Client: A tryptophan on my target, a DUF3958 domain-containing protein from Bacillus, lies against two phenylalanines of my 72-residue minibinder.

The target is: MSQDIQKQMSQLNEKLRSLSEEQYQNQRAIQRQEQAEADFYQWKGRSYRLFDRILETWHNDRELGQFFHNLRQDAGQIERKLTHELEDQKETLLKEKQNLSNLENDLHHQRQKLALEARS

The starting binder is: PTKEEKLKKVEDFIDFIKDNVDEAAMIFLINLFKKKGFSKEEAREIIFERLPDLDEEMKSLTLKLLDELYSQ

In silico complex, binder last:
Amino acid sequence: MSQDIQKQMSQLNEKLRSLSEEQYQNQRAIQRQEQAEADFYQWKGRSYRLFDRILETWHNDRELGQFFHNLRQDAGQIERKLTHELEDQKETLLKEKQNLSNLENDLHHQRQKLALEARS
Amino acid sequence: PTKEEKLKKVEDFIDFIKDNVDEAAMIFLINLFKKKGFSKEEAREIIFERLPDLDEEMKSLTLKLLDELYSQ
């Protein structure tokens, strides 16, 4: 095996090792993202159920009705912003996952090609 | 409105949530105490007096929320 091929194989193997670490960190980030989404959906569901019960119970109390309505409107703005941010962040993580997978396939094909060159 | 009238509205809300107290309900309750002009110490005393069956996790969360929401 020529010295140039051996150097290229060593460089590819190092890239594959580094890529494996990036894939691991990306998968951990996806898992944290999925947990954050689950926690957010649970909080949202509890908040909606509570607000519906408040409206049913206090529809005739103008002061409390207005107070809880305003509190819900403020929470709704925060909810919409967080929903958008969570969706964008998940899309970014999933695109990174696909890009890392494509790079892994490319590096494996390059190593296979070099291995064939070393036999000839 | 009198302090007794303000307290009655808070107590009505406590009775409303007491069968299923969670983080969202406690956040609404503490904001209601603030809106009605109760101090953090008054709110703490009334919450634990009227909700004596809170488990230790919810008691700890309540104290944390009181500190956070009253510091705003």

Consultant: That is target Trp58, met by Phe13 and Phe16 on the binder's first helix. The second helix covers target Leu50, Phe67, Phe68 and Leu71, while salt bridges reach target Arg46, Asp61 and Glu63. Every structure and outcome here is computed, not measured.

Client: In which direction does the binder swap L54I push binding?

Consultant: Nowhere much, by prediction. This loop position has no steady hold on the target with either side chain. The start remains the working design.

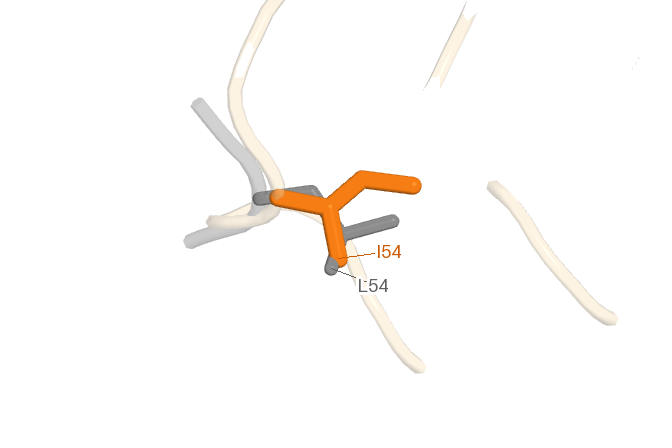
L54I, with no target residue near enough to draw; close-ups show old side chains in gray, new ones in orange and target residues in blue. The close-ups each come from a single predicted structure, whose polar contacts are dashed; the text goes by what most predictions agree on, which may be fewer bonds.

Client: How does the D12V variant fare against the working design?

Consultant: It is predicted to fare worse. Binder Asp12, on the first helix, only grazes target Trp58, and the valine variant has no reliable placement. So faint a contact doesn't explain the loss.

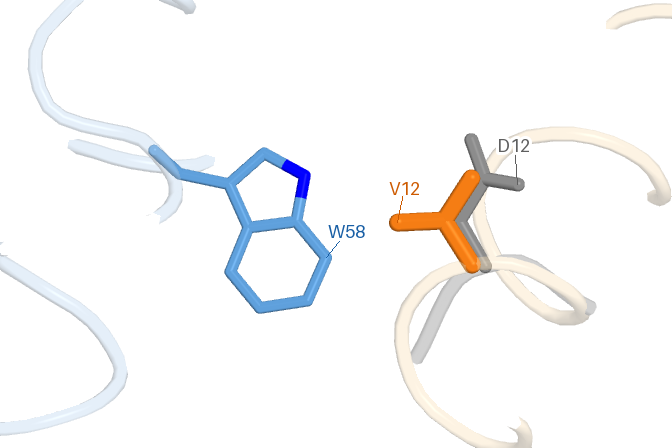
D12V laid onto the earlier pose, beside target Trp58.

Client: Does I17Y+A25L help or harm?

Consultant: It harms predicted binding. Binder Ile17 and Ala25, one on each helix, just brush target Leu50, and the variant cannot be placed with confidence. Larger side chains may crowd this spot, though either swap could be responsible.

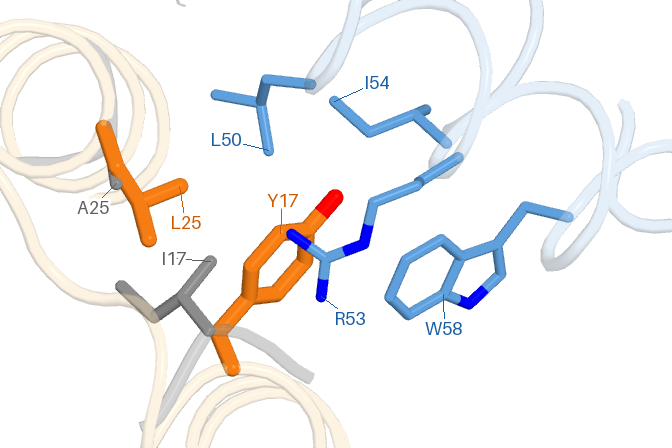
I17Y+A25L laid onto the earlier pose, with target Leu50, Arg53, Ile54 and Trp58.

Client: Which way does F13L+F28W move binding?

Consultant: Downward, in the predictions. Binder Phe13 rests against target Ile54, Trp58 and Phe68, and binder Phe28 against Leu50, Phe68 and Leu71. The variant's pose is uncertain; shrinking one side chain while enlarging the other may spoil this hydrophobic fit.

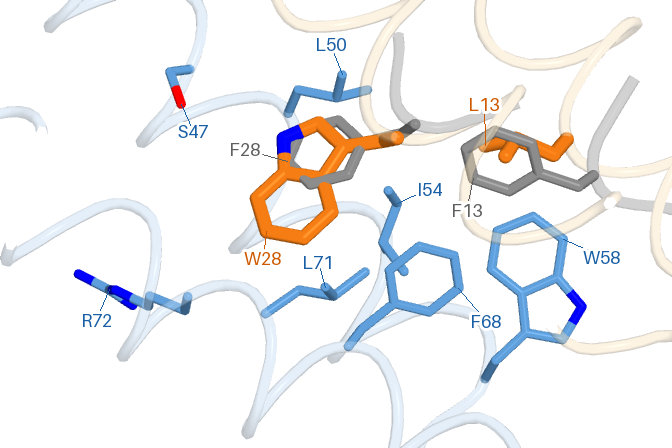
F13L+F28W among target Leu50, Ile54, Trp58, Phe68 and Leu71.

Client: How does A24I+K35Y compare?

Consultant: It is predicted to fare far better, and becomes the working design. On the second helix, Ala24 hardly reaches target Ser47 and Leu50, whereas isoleucine fits against both, plus Trp43 and Arg46. Binder Tyr35 keeps lysine's contact with target Phe67 and adds Glu63.

Binder Asp22 loses its salt bridge to target Arg46, and binder Phe28 leaves Phe68. The extra buried surface probably outweighs that, but neither swap can take sole credit.

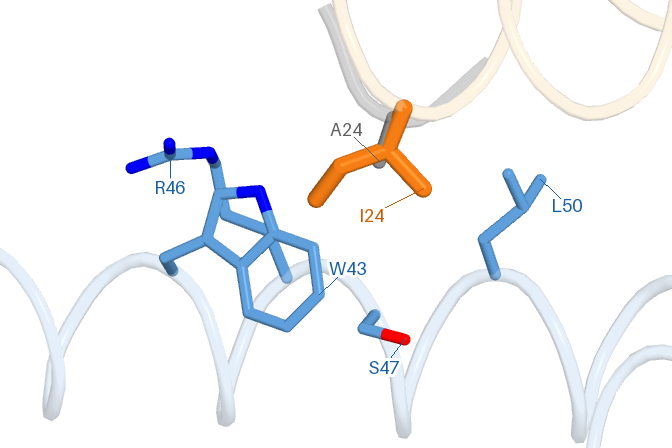
A24I with target Trp43, Arg46, Ser47 and Leu50.

Client: Tell me plainly whether I24L+A25V helps or harms.

Consultant: It harms predicted binding greatly, leaving no dependable pose. Leucine branches differently and may not reproduce Ile24's fit between target Trp43 and Leu50, or valine may be too bulky where binder Ala25 skims Leu50.

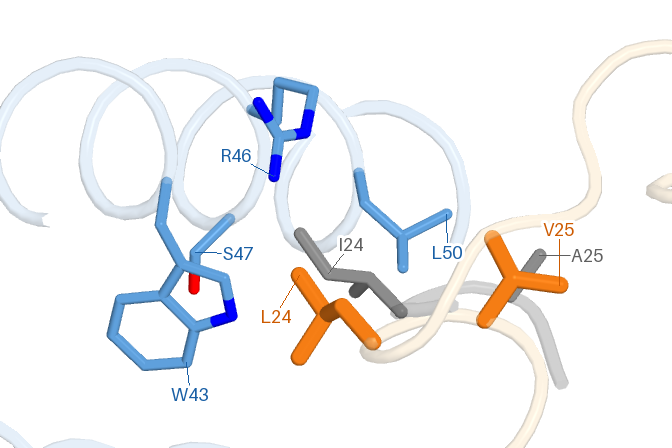
I24L+A25V with target Trp43, Arg46, Ser47 and Leu50.

Client: Where does F28Y send binding?

Consultant: Upward, as modelled, so it joins the working design. Tyrosine keeps the ring's contacts with target Leu50, Ile54 and Leu71 and adds Phe68, while binder Phe16 regains Leu50. Snugger packing is a plausible reason, as the hydroxyl shows no hydrogen bond to the target.

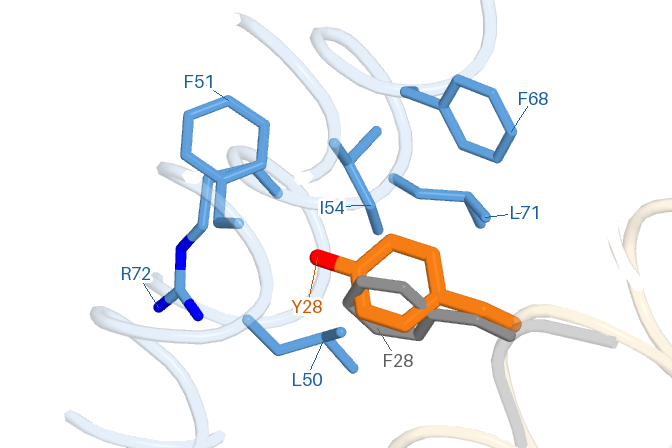
F28Y with target Leu50, Phe51, Ile54, Phe68 and Leu71.

Client: How does F16Y+Y28W fare?

Consultant: Far worse, by prediction, with no trustworthy placement. Binder Phe16 lies across target Leu50, Arg53, Ile54, Thr57 and Trp58, where a hydroxyl may fit poorly. Tryptophan may also be too large for position 28; both variants carrying it lose ground, though each has another swap.

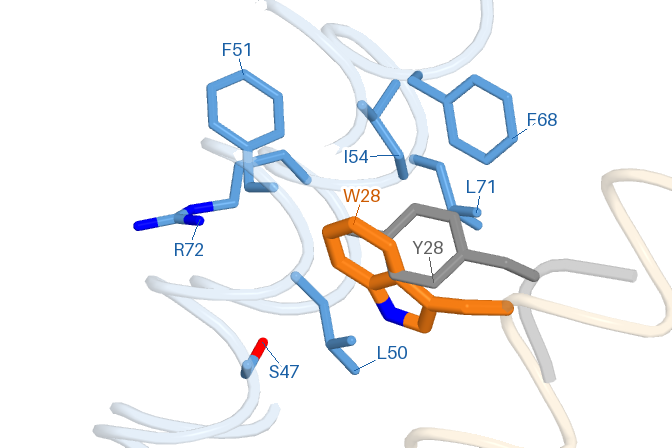
Y28W with target Leu50, Phe51, Ile54, Phe68 and Leu71.

Client: Is E23D+Y28Q a help or a harm?

Consultant: A predicted help, and both swaps carry forward. Binder Glu23 only grazes target Trp43, but the shorter aspartate hydrogen-bonds to it and forms a salt bridge with Arg46. Binder Gln28 trades the ring's contacts for target Phe51.

Elsewhere, binder Asp22 recovers its bridge to Arg46 and Tyr35 reaches target Leu64, while binder Phe16 leaves Leu50. The polar network may more than repay the lost packing.

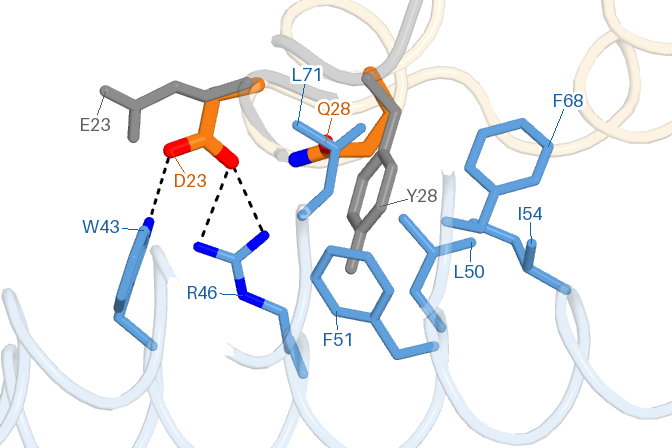
E23D+Y28Q with target Trp43, Arg46, Leu50, Phe51 and Phe68.

Client: In which direction does Y35S push binding?

Consultant: Downward, as computed. Binder Tyr35 hydrogen-bonds to target Glu63 and lies against it, Leu64 and Phe67. Serine keeps only Phe67, and binder Asp23 loses its hydrogen bond to target Trp43. This lone swap suggests that tyrosine's reach and ring matter, since a hydroxyl on a short side chain doesn't replace them.

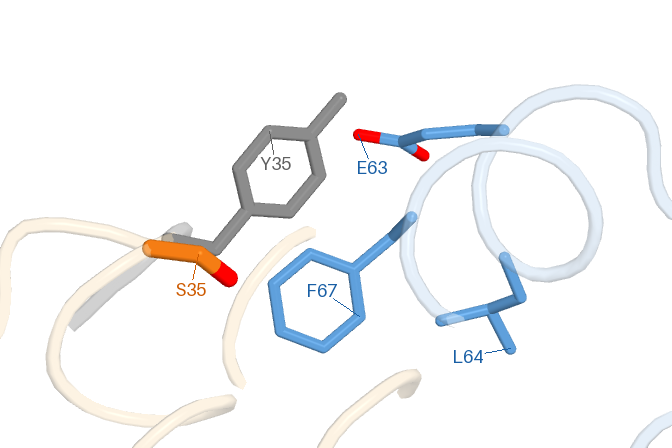
Y35S with target Glu63, Leu64 and Phe67.

Client: How does D22I+D23A do against the working design?

Consultant: It is expected to do far worse. The swaps remove both acids that pair with target Arg46, one in the binder's loop and one on its second helix, along with the hydrogen-bond partner for target Trp43. No convincing pose remains, which suggests these charges help position the binder.

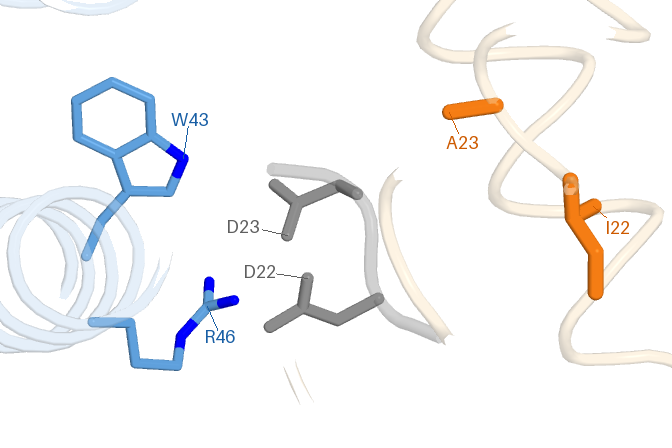
D22I+D23A laid onto the earlier pose, with target Trp43 and Arg46.

Client: Does F16K+Q28V help or hurt?

Consultant: Neither, really, in the predictions, so the working design stands. Binder Lys16 gives up target Arg53 and Ile54, but stays against Thr57 and Trp58 and hydrogen-bonds to Thr57. Binder Val28 keeps target Phe51 and adds Phe68. Gains and losses may cancel.

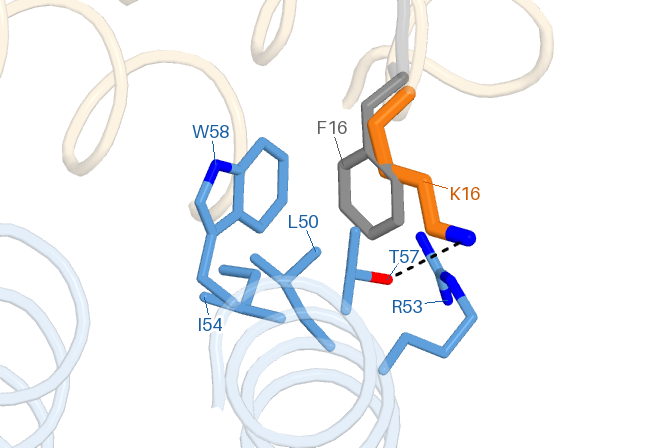
F16K with target Arg53, Ile54, Thr57 and Trp58.

Client: Which way does K9F+F16Y take binding?

Consultant: Sharply downward, by prediction, with the pose unresolved. Binder Lys9 pairs with target Asp61 and leans on Leu64, and phenylalanine cannot supply that charge. Tyrosine at binder position 16 again accompanies a large loss, but its share is unknown.

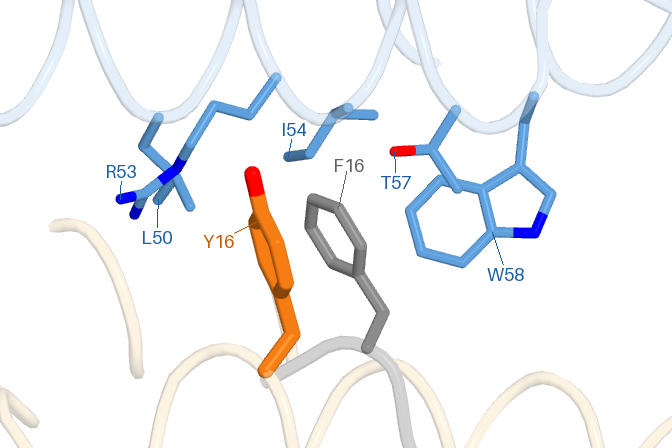
F16Y with target Arg53, Ile54, Thr57 and Trp58.

Client: How does Q28M+L32S fare?

Consultant: Far worse, as modelled. Binder Met28 spreads beyond target Phe51 to Leu50, Ile54 and Phe68, but Ser32 loses leucine's hold on target Phe67 and makes only glancing contacts.

The pose shifts: binder Lys9 leaves target Asp61 and Leu64 for Trp58, and binder Phe13 loses Phe68. New contacts, including a backbone hydrogen bond between binder Asn20 and target Arg46, apparently cannot compensate.

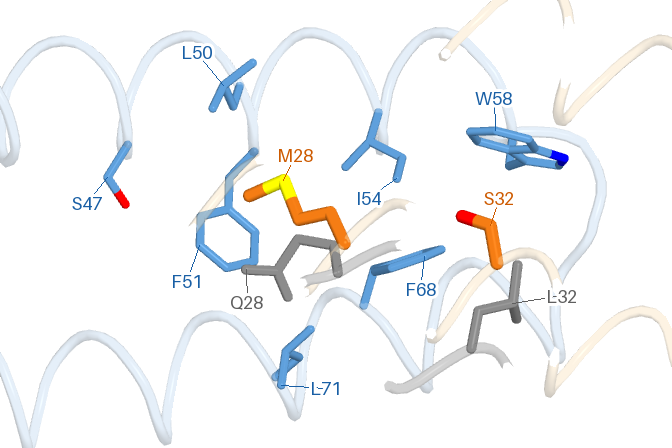
Q28M+L32S with target Leu50, Phe51, Ile54, Trp58 and Phe68.

Client: Plainly, does K9N+L32Y help or harm?

Consultant: It harms predicted binding badly. Binder Tyr32 keeps target Phe67, adds Glu63 and Leu64, and hydrogen-bonds to Asp61, but binder Asn9 holds nothing steadily. The binder shifts, and although its Gln28 gains target Phe68, its Asp23, Asn31 and Tyr35 lose links to Trp43, Leu71 and Leu64 respectively. The missing salt bridge, the bulkier ring or both may unseat it.

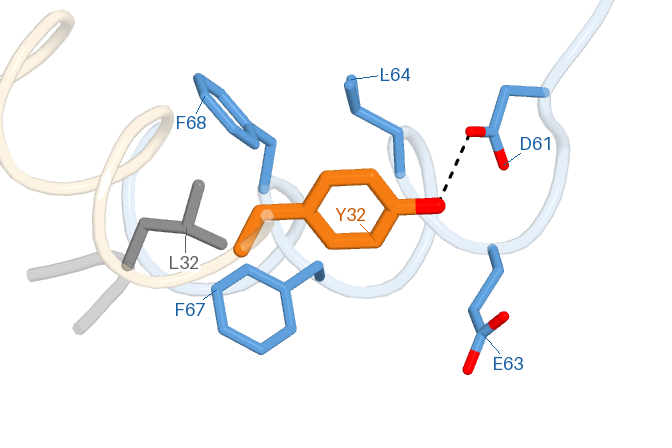
L32Y with target Asp61, Glu63, Leu64 and Phe67.

Client: Where does F16M+D23S push binding?

Consultant: Downward, the predictions say. Binder Met16 keeps most of the ring's partners, dropping target Thr57 and adding a backbone hydrogen bond with Arg53. Binder Ser23 lets go of target Trp43 and Arg46, which may be the larger cost. However, binder Lys9 and Leu32 also lose packing, while Gln28 gains target Leu50, so the cause isn't isolated.

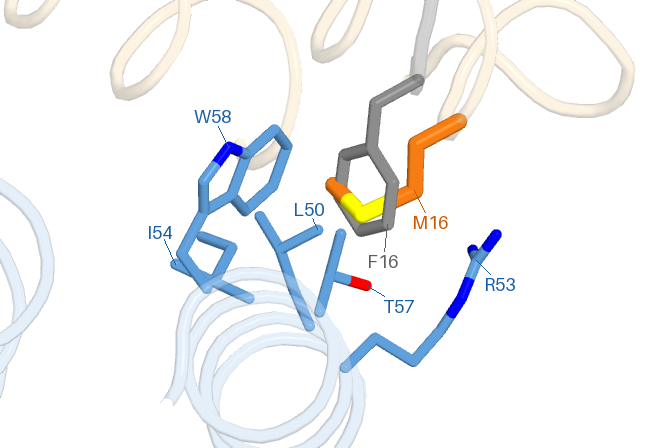
F16M with target Arg53, Ile54, Thr57 and Trp58.

Client: How does I24A+Y35K compare?

Consultant: It is predicted to fare worse. With these starting residues restored, the binder sits differently. Its Ala24 is away from isoleucine's site by target Trp43 and merely brushes Phe67, while its Lys35 forms a salt bridge with target Glu63 but lacks tyrosine's packing. That charge pair seems a poor exchange for the lost surface.

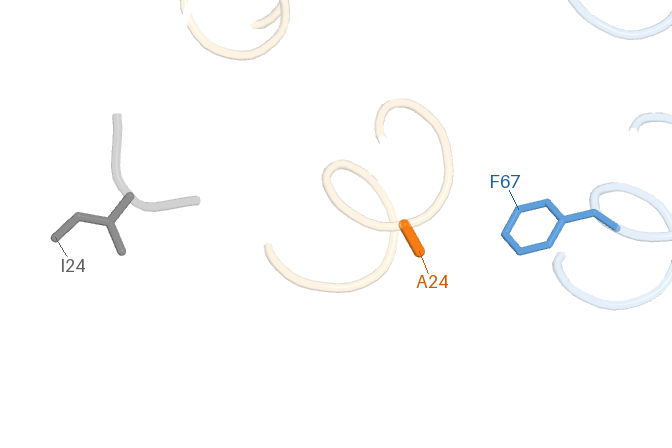
I24A with target Phe67, the old binder laid onto the new pose.

Client: Which design ranks best overall?

Consultant: The one carrying E23D+A24I+F28Q+K35Y. It is predicted to bind far better than the start, with a confidently modelled interface.

Its sequence is: PTKEEKLKKVEDFIDFIKDNVDDIAMIQLINLFKYKGFSKEEAREIIFERLPDLDEEMKSLTLKLLDELYSQ

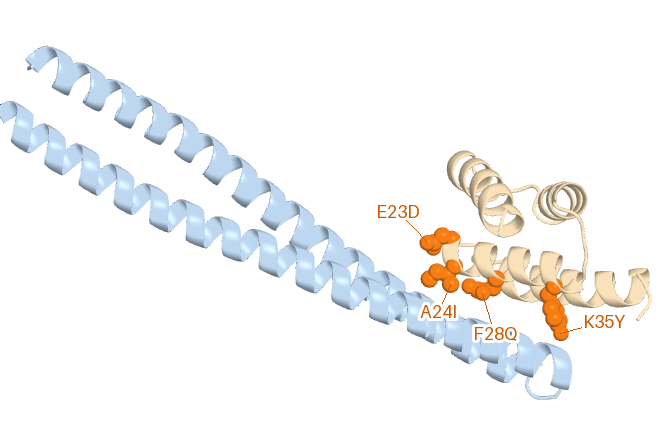
The final complex, target pale blue and binder pale orange, with side chains that differ from the start as orange spheres.

Client: What does this target want from a binder?

Consultant: The predictions favor hydrophobic packing flanked by matched charges. For packing, they favor binder Ile24 between target Trp43 and Leu50, binder Phe13 and Phe16 around Ile54 and Trp58, and binder Leu32 and Tyr35 on Phe67. For charge, they favor binder Asp22 and Asp23 by target Arg46, with binder Lys9 and Lys36 facing Asp61 and Glu63, though Lys36 is never varied. Binder positions 16 and 28 allow some latitude, and neither strictly needs a ring.

They disfavor stripping the charges at binder positions 9, 22 and 23, shortening Tyr35, or putting valine at 12. Variants with extra bulk at 25, tyrosine at 16, tryptophan at 28, or serine or tyrosine at 32 also rank lower. Most of this evidence comes from paired swaps, so the blame on any one position is tentative.